User: A methionine on my target, the ATP-dependent Clp protease adapter protein ClpS from Nitrobacter, is touched by all three CDR loops of a designed nanobody. What makes a better binder at this site?

The target is: MSDIAVKPRTKAENKIERPRLYKVILHNDDFTPREFVVAVLMAEFNMTDGQAHKVMITADRLGSCVVGVFARDIAETKATRATDAGRSMGFPLLFTTEPEE

The starting nanobody is: EVQLVESGGGLVQPGGSLRLSCTTSTSLFFVKTIGWYRQAPGKQRELVASITVQGRTDYADSMKGRFTISRDNARNTVFLEMNNLTTEDTAVYYCNADVLLPNLRSEDYWGQGTQVTVSS

Here is the predicted structure of the unmutated complex.
Amino acid sequence: MSDIAVKPRTKAENKIERPRLYKVILHNDDFTPREFVVAVLMAEFNMTDGQAHKVMITADRLGSCVVGVFARDIAETKATRATDAGRSMGFPLLFTTEPEE
Amino acid sequence: EVQLVESGGGLVQPGGSLRLSCTTSTSLFFVKTIGWYRQAPGKQRELVASITVQGRTDYADSMKGRFTISRDNARNTVFLEMNNLTTEDTAVYYCNADVLLPNLRSEDYWGQGTQVTVSS
């Protein structure tokens, strides 16, 4: 009398993972000229003059402001380029990335 | 296109003084470094003085103590005060600026030059 072997049942669900998005965050500082911050926001993040001023004011009041959400590589590239624009001028301008959760 | 406009050149006697001005068409907050070079006939163009957006100055050794560079951000203008001039200071003086453009690339710009002549 032979027993039929029962295959182990896998309970794993296939999950379709969407690409993780990343915030780019402007950090306030007291040394970077406001005109310069606005120009970087317009050039790198395609903001209008009015949008860039609102972001700069928000960062001034709250310490930081999200300036956009992008795929990881794009977010990191934009944050690096924007930070480097300030560095090239001797300003402590800082943009960072973090996951959008 | 960024434009640089020099003024203040002219004829002056030895021992005299002149003030050069360079006005930019863009905010000086986008100008990393701006200042003057000069070129006398038959000589290479040489740095005279420069100033950074942070206010740091650089002078050629032969100009120290006689020349003072300063900036007026409100008027987008940089000044060169030249004192105790000698005939060796006779040259065309050119404004030069290293400008951060809206595309976030830096480019050099030159003015047309202003003649300074030191003669008895």

Advisor: That methionine is target M89, part of a largely nonpolar, mostly helical surface with P33, F36, A39, A43, A85 and F91. The structures and every change in binding described here come from prediction, not measurement. Numbering runs sequentially along each chain, with no antibody scheme. Each step is compared with the parent sequence, the best design up to that point.

User: In CDR1, binder S27 hydrogen-bonds to target E35. What does S27->K do?

Advisor: Predicted binding is essentially unchanged, so the parent sequence stays. The lysine lies against E35 without the hydrogen bond, and binder K32 loses its bond to the backbone of target S88. An opposite charge near a glutamate evidently does not guarantee a gain.

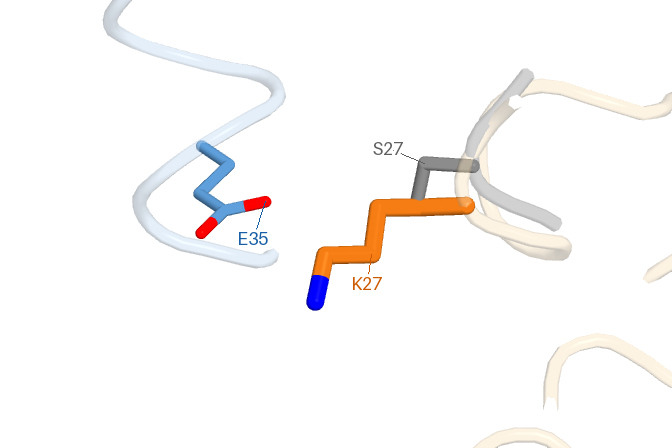
S27->K beside target E35, with the old side chain gray, the new one orange and target residues blue. The close-ups each come from a single predicted structure, whose polar contacts are dashed; the text goes by what most predictions agree on, which may be fewer bonds.

User: In CDR2, V53 rests on target M89 and F91, while Q54 touches G90 and hydrogen-bonds to its backbone. What about V53->I + Q54->G?

Advisor: The pair is predicted to impair binding and is dropped. The variant has no reliable placement on the target. Isoleucine may crowd its neighbors, or removing the glutamine side chain may cost an anchor, but the two effects cannot be separated.

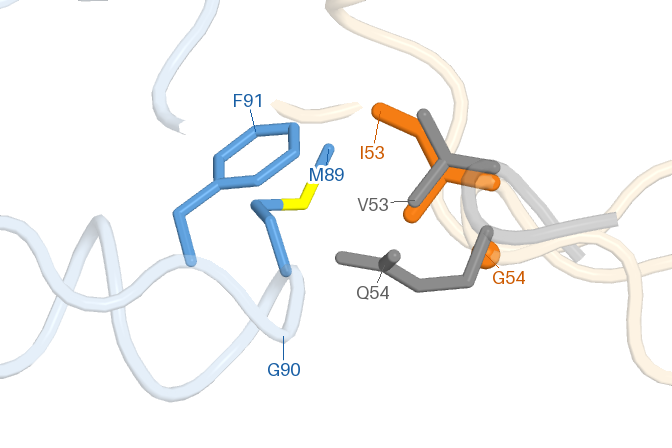
V53->I + Q54->G near target M89, G90 and F91.

User: Binder K32, in CDR1, touches target S88 and M89 and bonds to the S88 backbone. How does K32->E fare?

Advisor: It is expected to be a weaker binder, and no trustworthy complex emerges. Lysine can donate a hydrogen bond to a backbone carbonyl, whereas a charged glutamate side chain cannot, which may explain the loss. K32 stays.

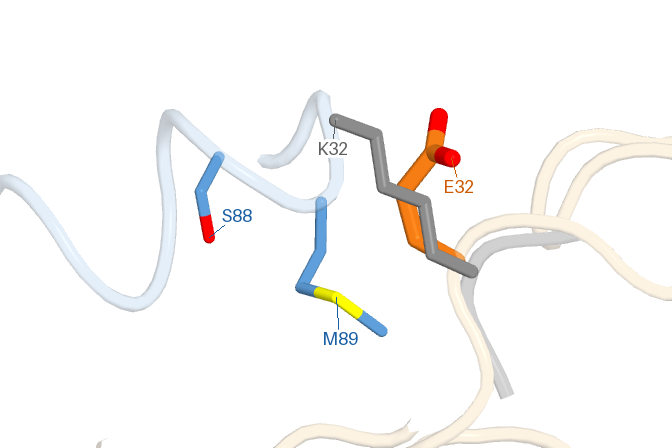
K32->E beside target S88 and M89.

User: F29 in CDR1 covers target P33 and E35, and L100 in CDR3 sits against F36 and M89. What happens with F29->K + L100->S?

Advisor: This is a predicted loss, so neither change is kept. The binding geometry becomes uncertain. Replacing two hydrophobic side chains with polar ones probably weakens the nonpolar contact, though either could be mainly responsible.

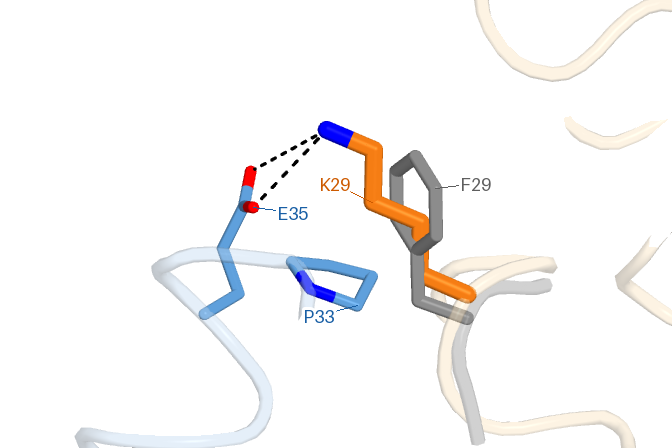
The F29->K change of this pair, beside target P33 and E35.

User: Back at binder Q54, with its bond to the target's G90 backbone, what does Q54->P do?

Advisor: The variant is predicted to bind more weakly and is set aside. Its position on the target is unresolved. Proline has no hydrogen-bond donor and restricts the backbone, so it may both remove the bond and distort CDR2.

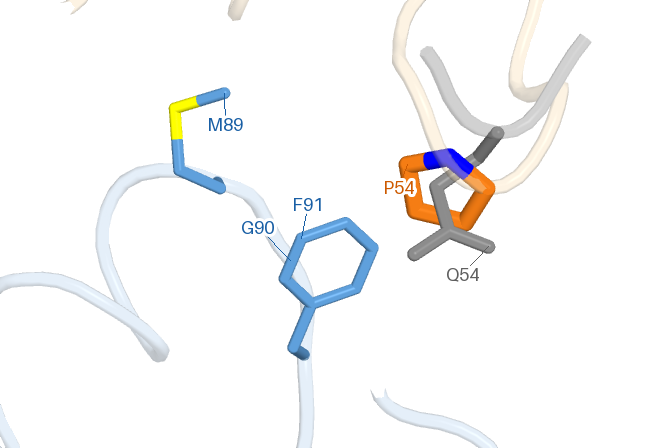
Q54->P near target M89, G90 and F91.

User: L104 in CDR3 touches two target alanines, A43 and A85. And L104->F?

Advisor: That gives a large predicted gain and becomes the parent sequence. The ring keeps both alanines and also reaches target V40, E44 and R81, while binder L100 picks up A85. The small alanines probably leave a hollow between the helices that phenylalanine fills better than leucine. Even charged residues such as glutamate and arginine have carbon stems that a ring can rest against.

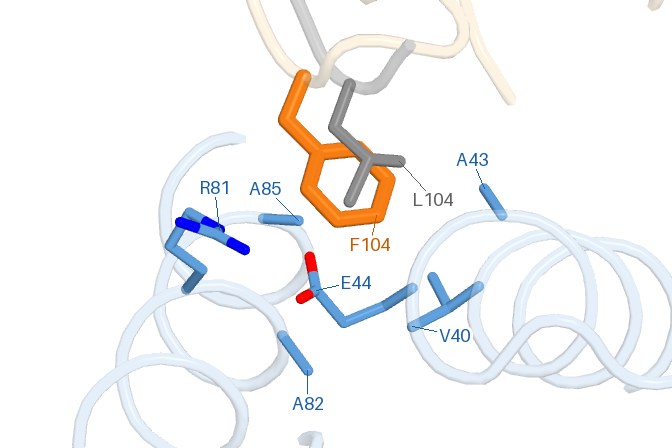
L104->F among target V40, A43, E44, R81, A82 and A85.

User: Binder V53 lies against target M89 and F91. What about the similarly shaped V53->T?

Advisor: Threonine is predicted to impair binding, so valine stays. T53 keeps F91 but loses M89, and binder K32 loses its bond to the S88 backbone. Trading a methyl for a hydroxyl probably suits these nonpolar neighbors poorly.

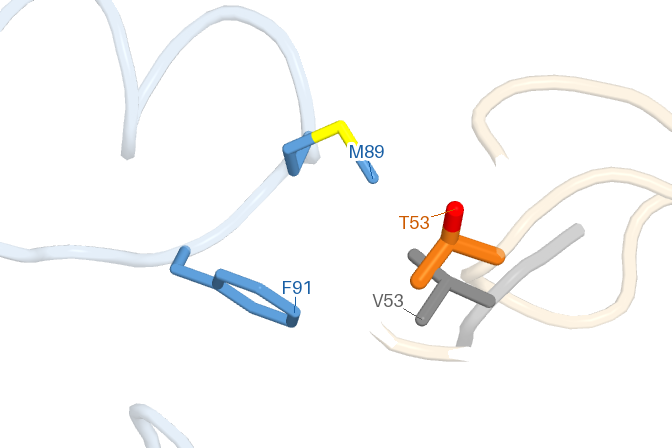
V53->T beside target M89 and F91.

User: Binder F104 contacts target V40, A43, E44, R81 and A85. What comes of F104->Y?

Advisor: A predicted loss, and phenylalanine is retained. Tyrosine makes a hydrogen bond to E44 and still touches R81 and A85, but gives up V40 and A43. Accommodating the hydroxyl seems to shift the ring, and the new bond apparently does not repay the lost packing.

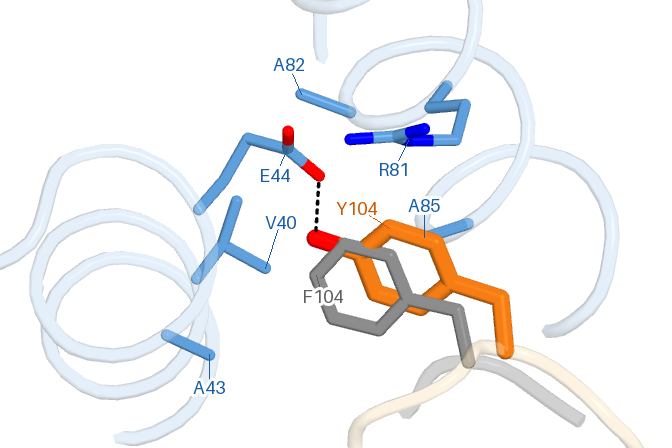
F104->Y among target V40, A43, E44, R81, A82 and A85.

User: In the current parent sequence, F30 in CDR1 touches target F36 and A39, and Q54 bonds to the backbone of M89. How about F30->L + Q54->K?

Advisor: This variant is predicted to bind more tightly, and both changes enter the parent sequence. L30 keeps the same two partners, while K54 hydrogen-bonds to the G90 backbone and leans on F91. Leucine may fit more comfortably, and lysine offers both a donor and a long nonpolar stem, but the gain cannot be assigned to either alone.

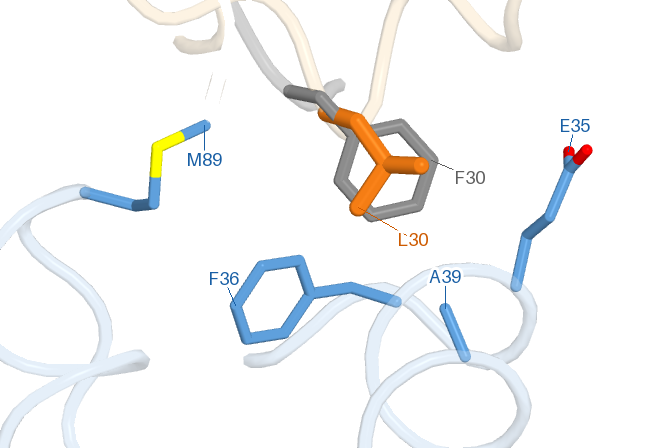
The F30->L change of this pair, near target E35, F36, A39 and M89.

User: Binder S27 bonds to target E35, and K54 engages G90 and F91. What does S27->N + K54->S do?

Advisor: The result is expected to be a weaker binder and is not kept. N27 only brushes E35, and S54 makes no consistent contact. Serine is probably too short to stand in for lysine, although the lost bond to E35 could matter too.

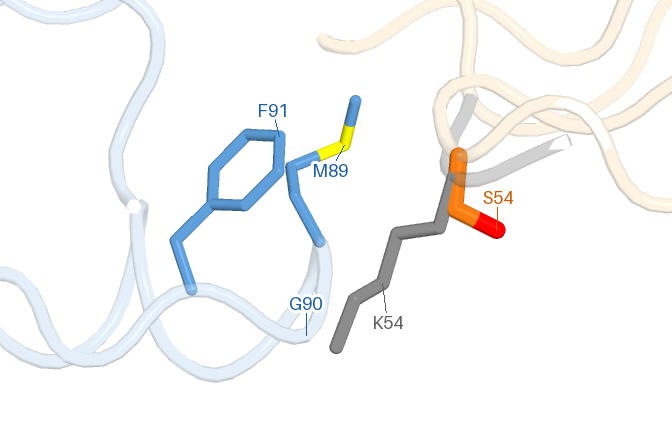
The K54->S change of this pair, near target M89, G90 and F91.

User: Suppose the binder's ring against target V40, A43, E44, R81 and A85 is swapped through F104->M?

Advisor: The predicted loss is large, so F104 remains. Methionine merely grazes those five residues. Being hydrophobic seems insufficient here, since a thin, flexible chain lacks the broad face of a ring.

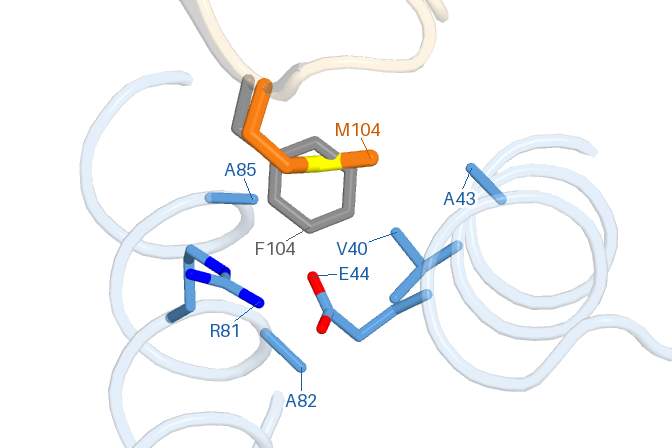
F104->M among target V40, A43, E44, R81, A82 and A85.

User: Binder L100 touches target F36 and M89, and F104 has those same five partners. What about L100->W + F104->I?

Advisor: Together they are predicted to impair binding severely and are discarded. No dependable binding arrangement is found. Tryptophan may be too bulky at 100 and isoleucine may underfill the space at 104, but neither is examined alone.

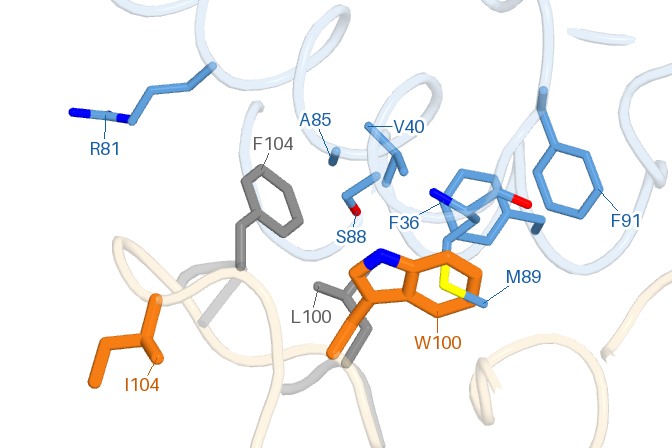
L100->W + F104->I laid onto the earlier design's pose, with target F36, V40, R81, A85, S88, M89 and F91.

User: Binder L30 meets target F36 and A39, and V53 meets M89 and F91. How does L30->F + V53->L turn out?

Advisor: It is expected to be a much weaker binder, leaving the parent sequence as it is. The complex cannot be modelled with confidence. Earlier designs accommodate F30, so crowding by L53 is a reasonable suspicion, though undoing L30 may also contribute.

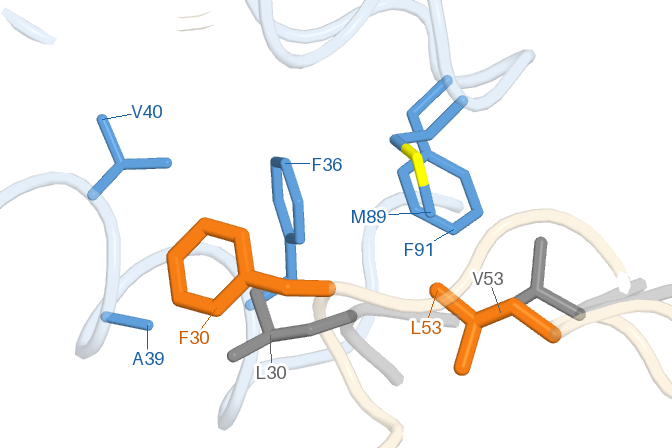
L30->F + V53->L near target F36, A39, V40, M89 and F91.

User: P102 in CDR3 just skims target A43, which F104 contacts along with V40, E44, R81 and A85. What does P102->K + F104->L do?

Advisor: The variant is predicted to bind far more weakly and is dropped. K102 likewise only skims A43. L104 touches A43, E44 and A85 but misses V40 and R81, and binder L100 loses M89. This fits the earlier preference for phenylalanine over leucine, though removing the proline may also loosen the loop.

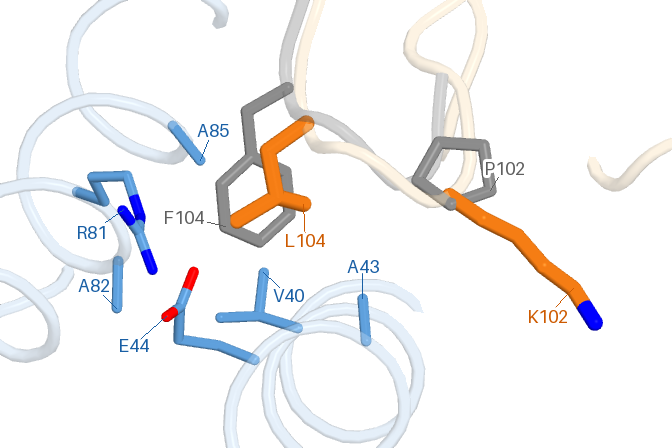
P102->K + F104->L with target V40, A43, E44, R81, A82 and A85.

User: What if binder V53, against target M89 and F91, takes the change V53->F?

Advisor: That brings a large predicted loss, and valine stays. The variant has no credible pose, so there are no new contacts to read. A ring probably needs more room than this spot offers, consistent with the losses in the pairs containing isoleucine or leucine here.

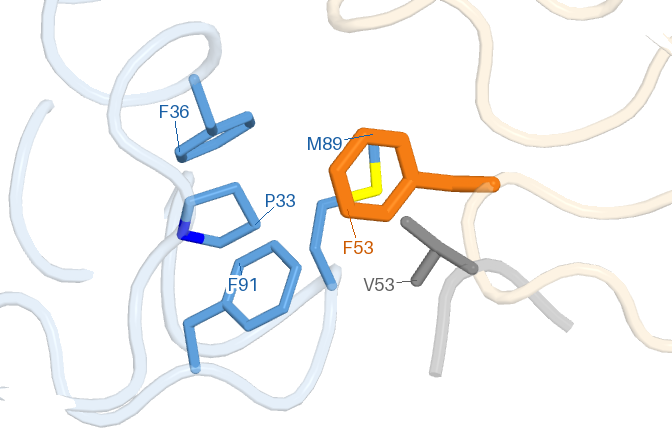
V53->F near target P33, F36, M89 and F91.

User: And L30->Q, where the binder's leucine rests on target F36 and A39?

Advisor: Glutamine is predicted to impair binding greatly, so leucine is kept. Q30 loses F36 and makes only glancing contact with A39 and M89. A polar amide is likely a poor match for a patch where both leucine and phenylalanine can settle.

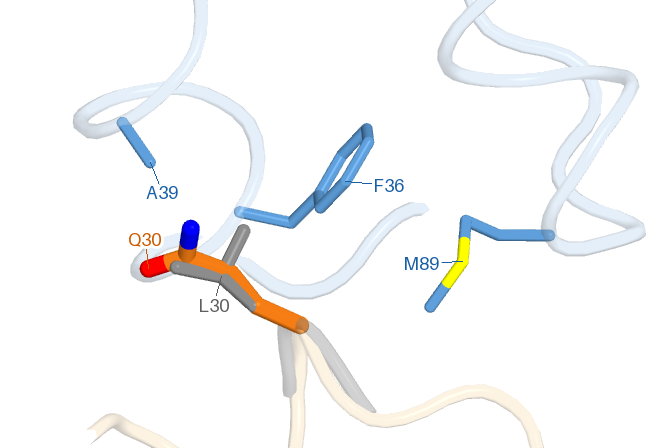
L30->Q near target F36, A39 and M89.

User: S106 in CDR3 has no lasting contact with the target. What does S106->F do?

Advisor: It is predicted to improve binding and is carried forward. The ring lies against target S88 and M89, and binder S27 adds close contact with E35. Phenylalanine probably extends the interface over surface that serine cannot reach.

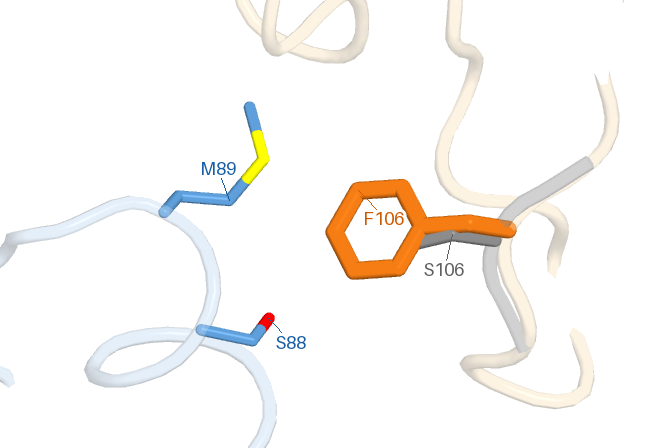
S106->F beside target S88 and M89.

User: Which design comes out best overall?

Advisor: The one carrying F30->L + Q54->K + L104->F + S106->F. It is expected to be a much stronger binder than the start, and its interface is modelled with confidence.

Its sequence is: EVQLVESGGGLVQPGGSLRLSCTTSTSLFLVKTIGWYRQAPGKQRELVASITVKGRTDYADSMKGRFTISRDNARNTVFLEMNNLTTEDTAVYYCNADVLLPNFRFEDYWGQGTQVTVSS

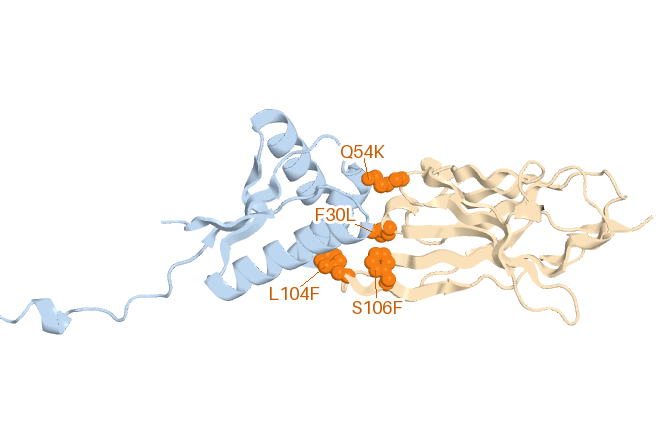
The whole final complex, with the target pale blue, the binder pale orange and the side chains that differ from the start as orange spheres.

User: So what does this target want from a binder?

Advisor: The predictions favor nonpolar side chains matched to the space available. The clearest preference is phenylalanine at binder 104, against target V40, A43, E44, R81 and A85, where tyrosine, methionine and leucine all fare worse. Target M89 is best surrounded by a small valine at binder 53, leucine at 100 and phenylalanine at 106. Binder 30 needs a hydrophobic side chain against F36 and A39, and F29 covers P33, although the evidence for positions 29 and 100 comes only from paired changes.

Around that core, the favored design has hydrogen bonds from binder S27 to target E35, from K32 to the S88 backbone and from K54 to the G90 backbone. The predictions argue against glutamate at 32, proline at 54, polar side chains at 30 or 53, extra bulk at 53, and trading the packing at 104 for a hydrogen bond.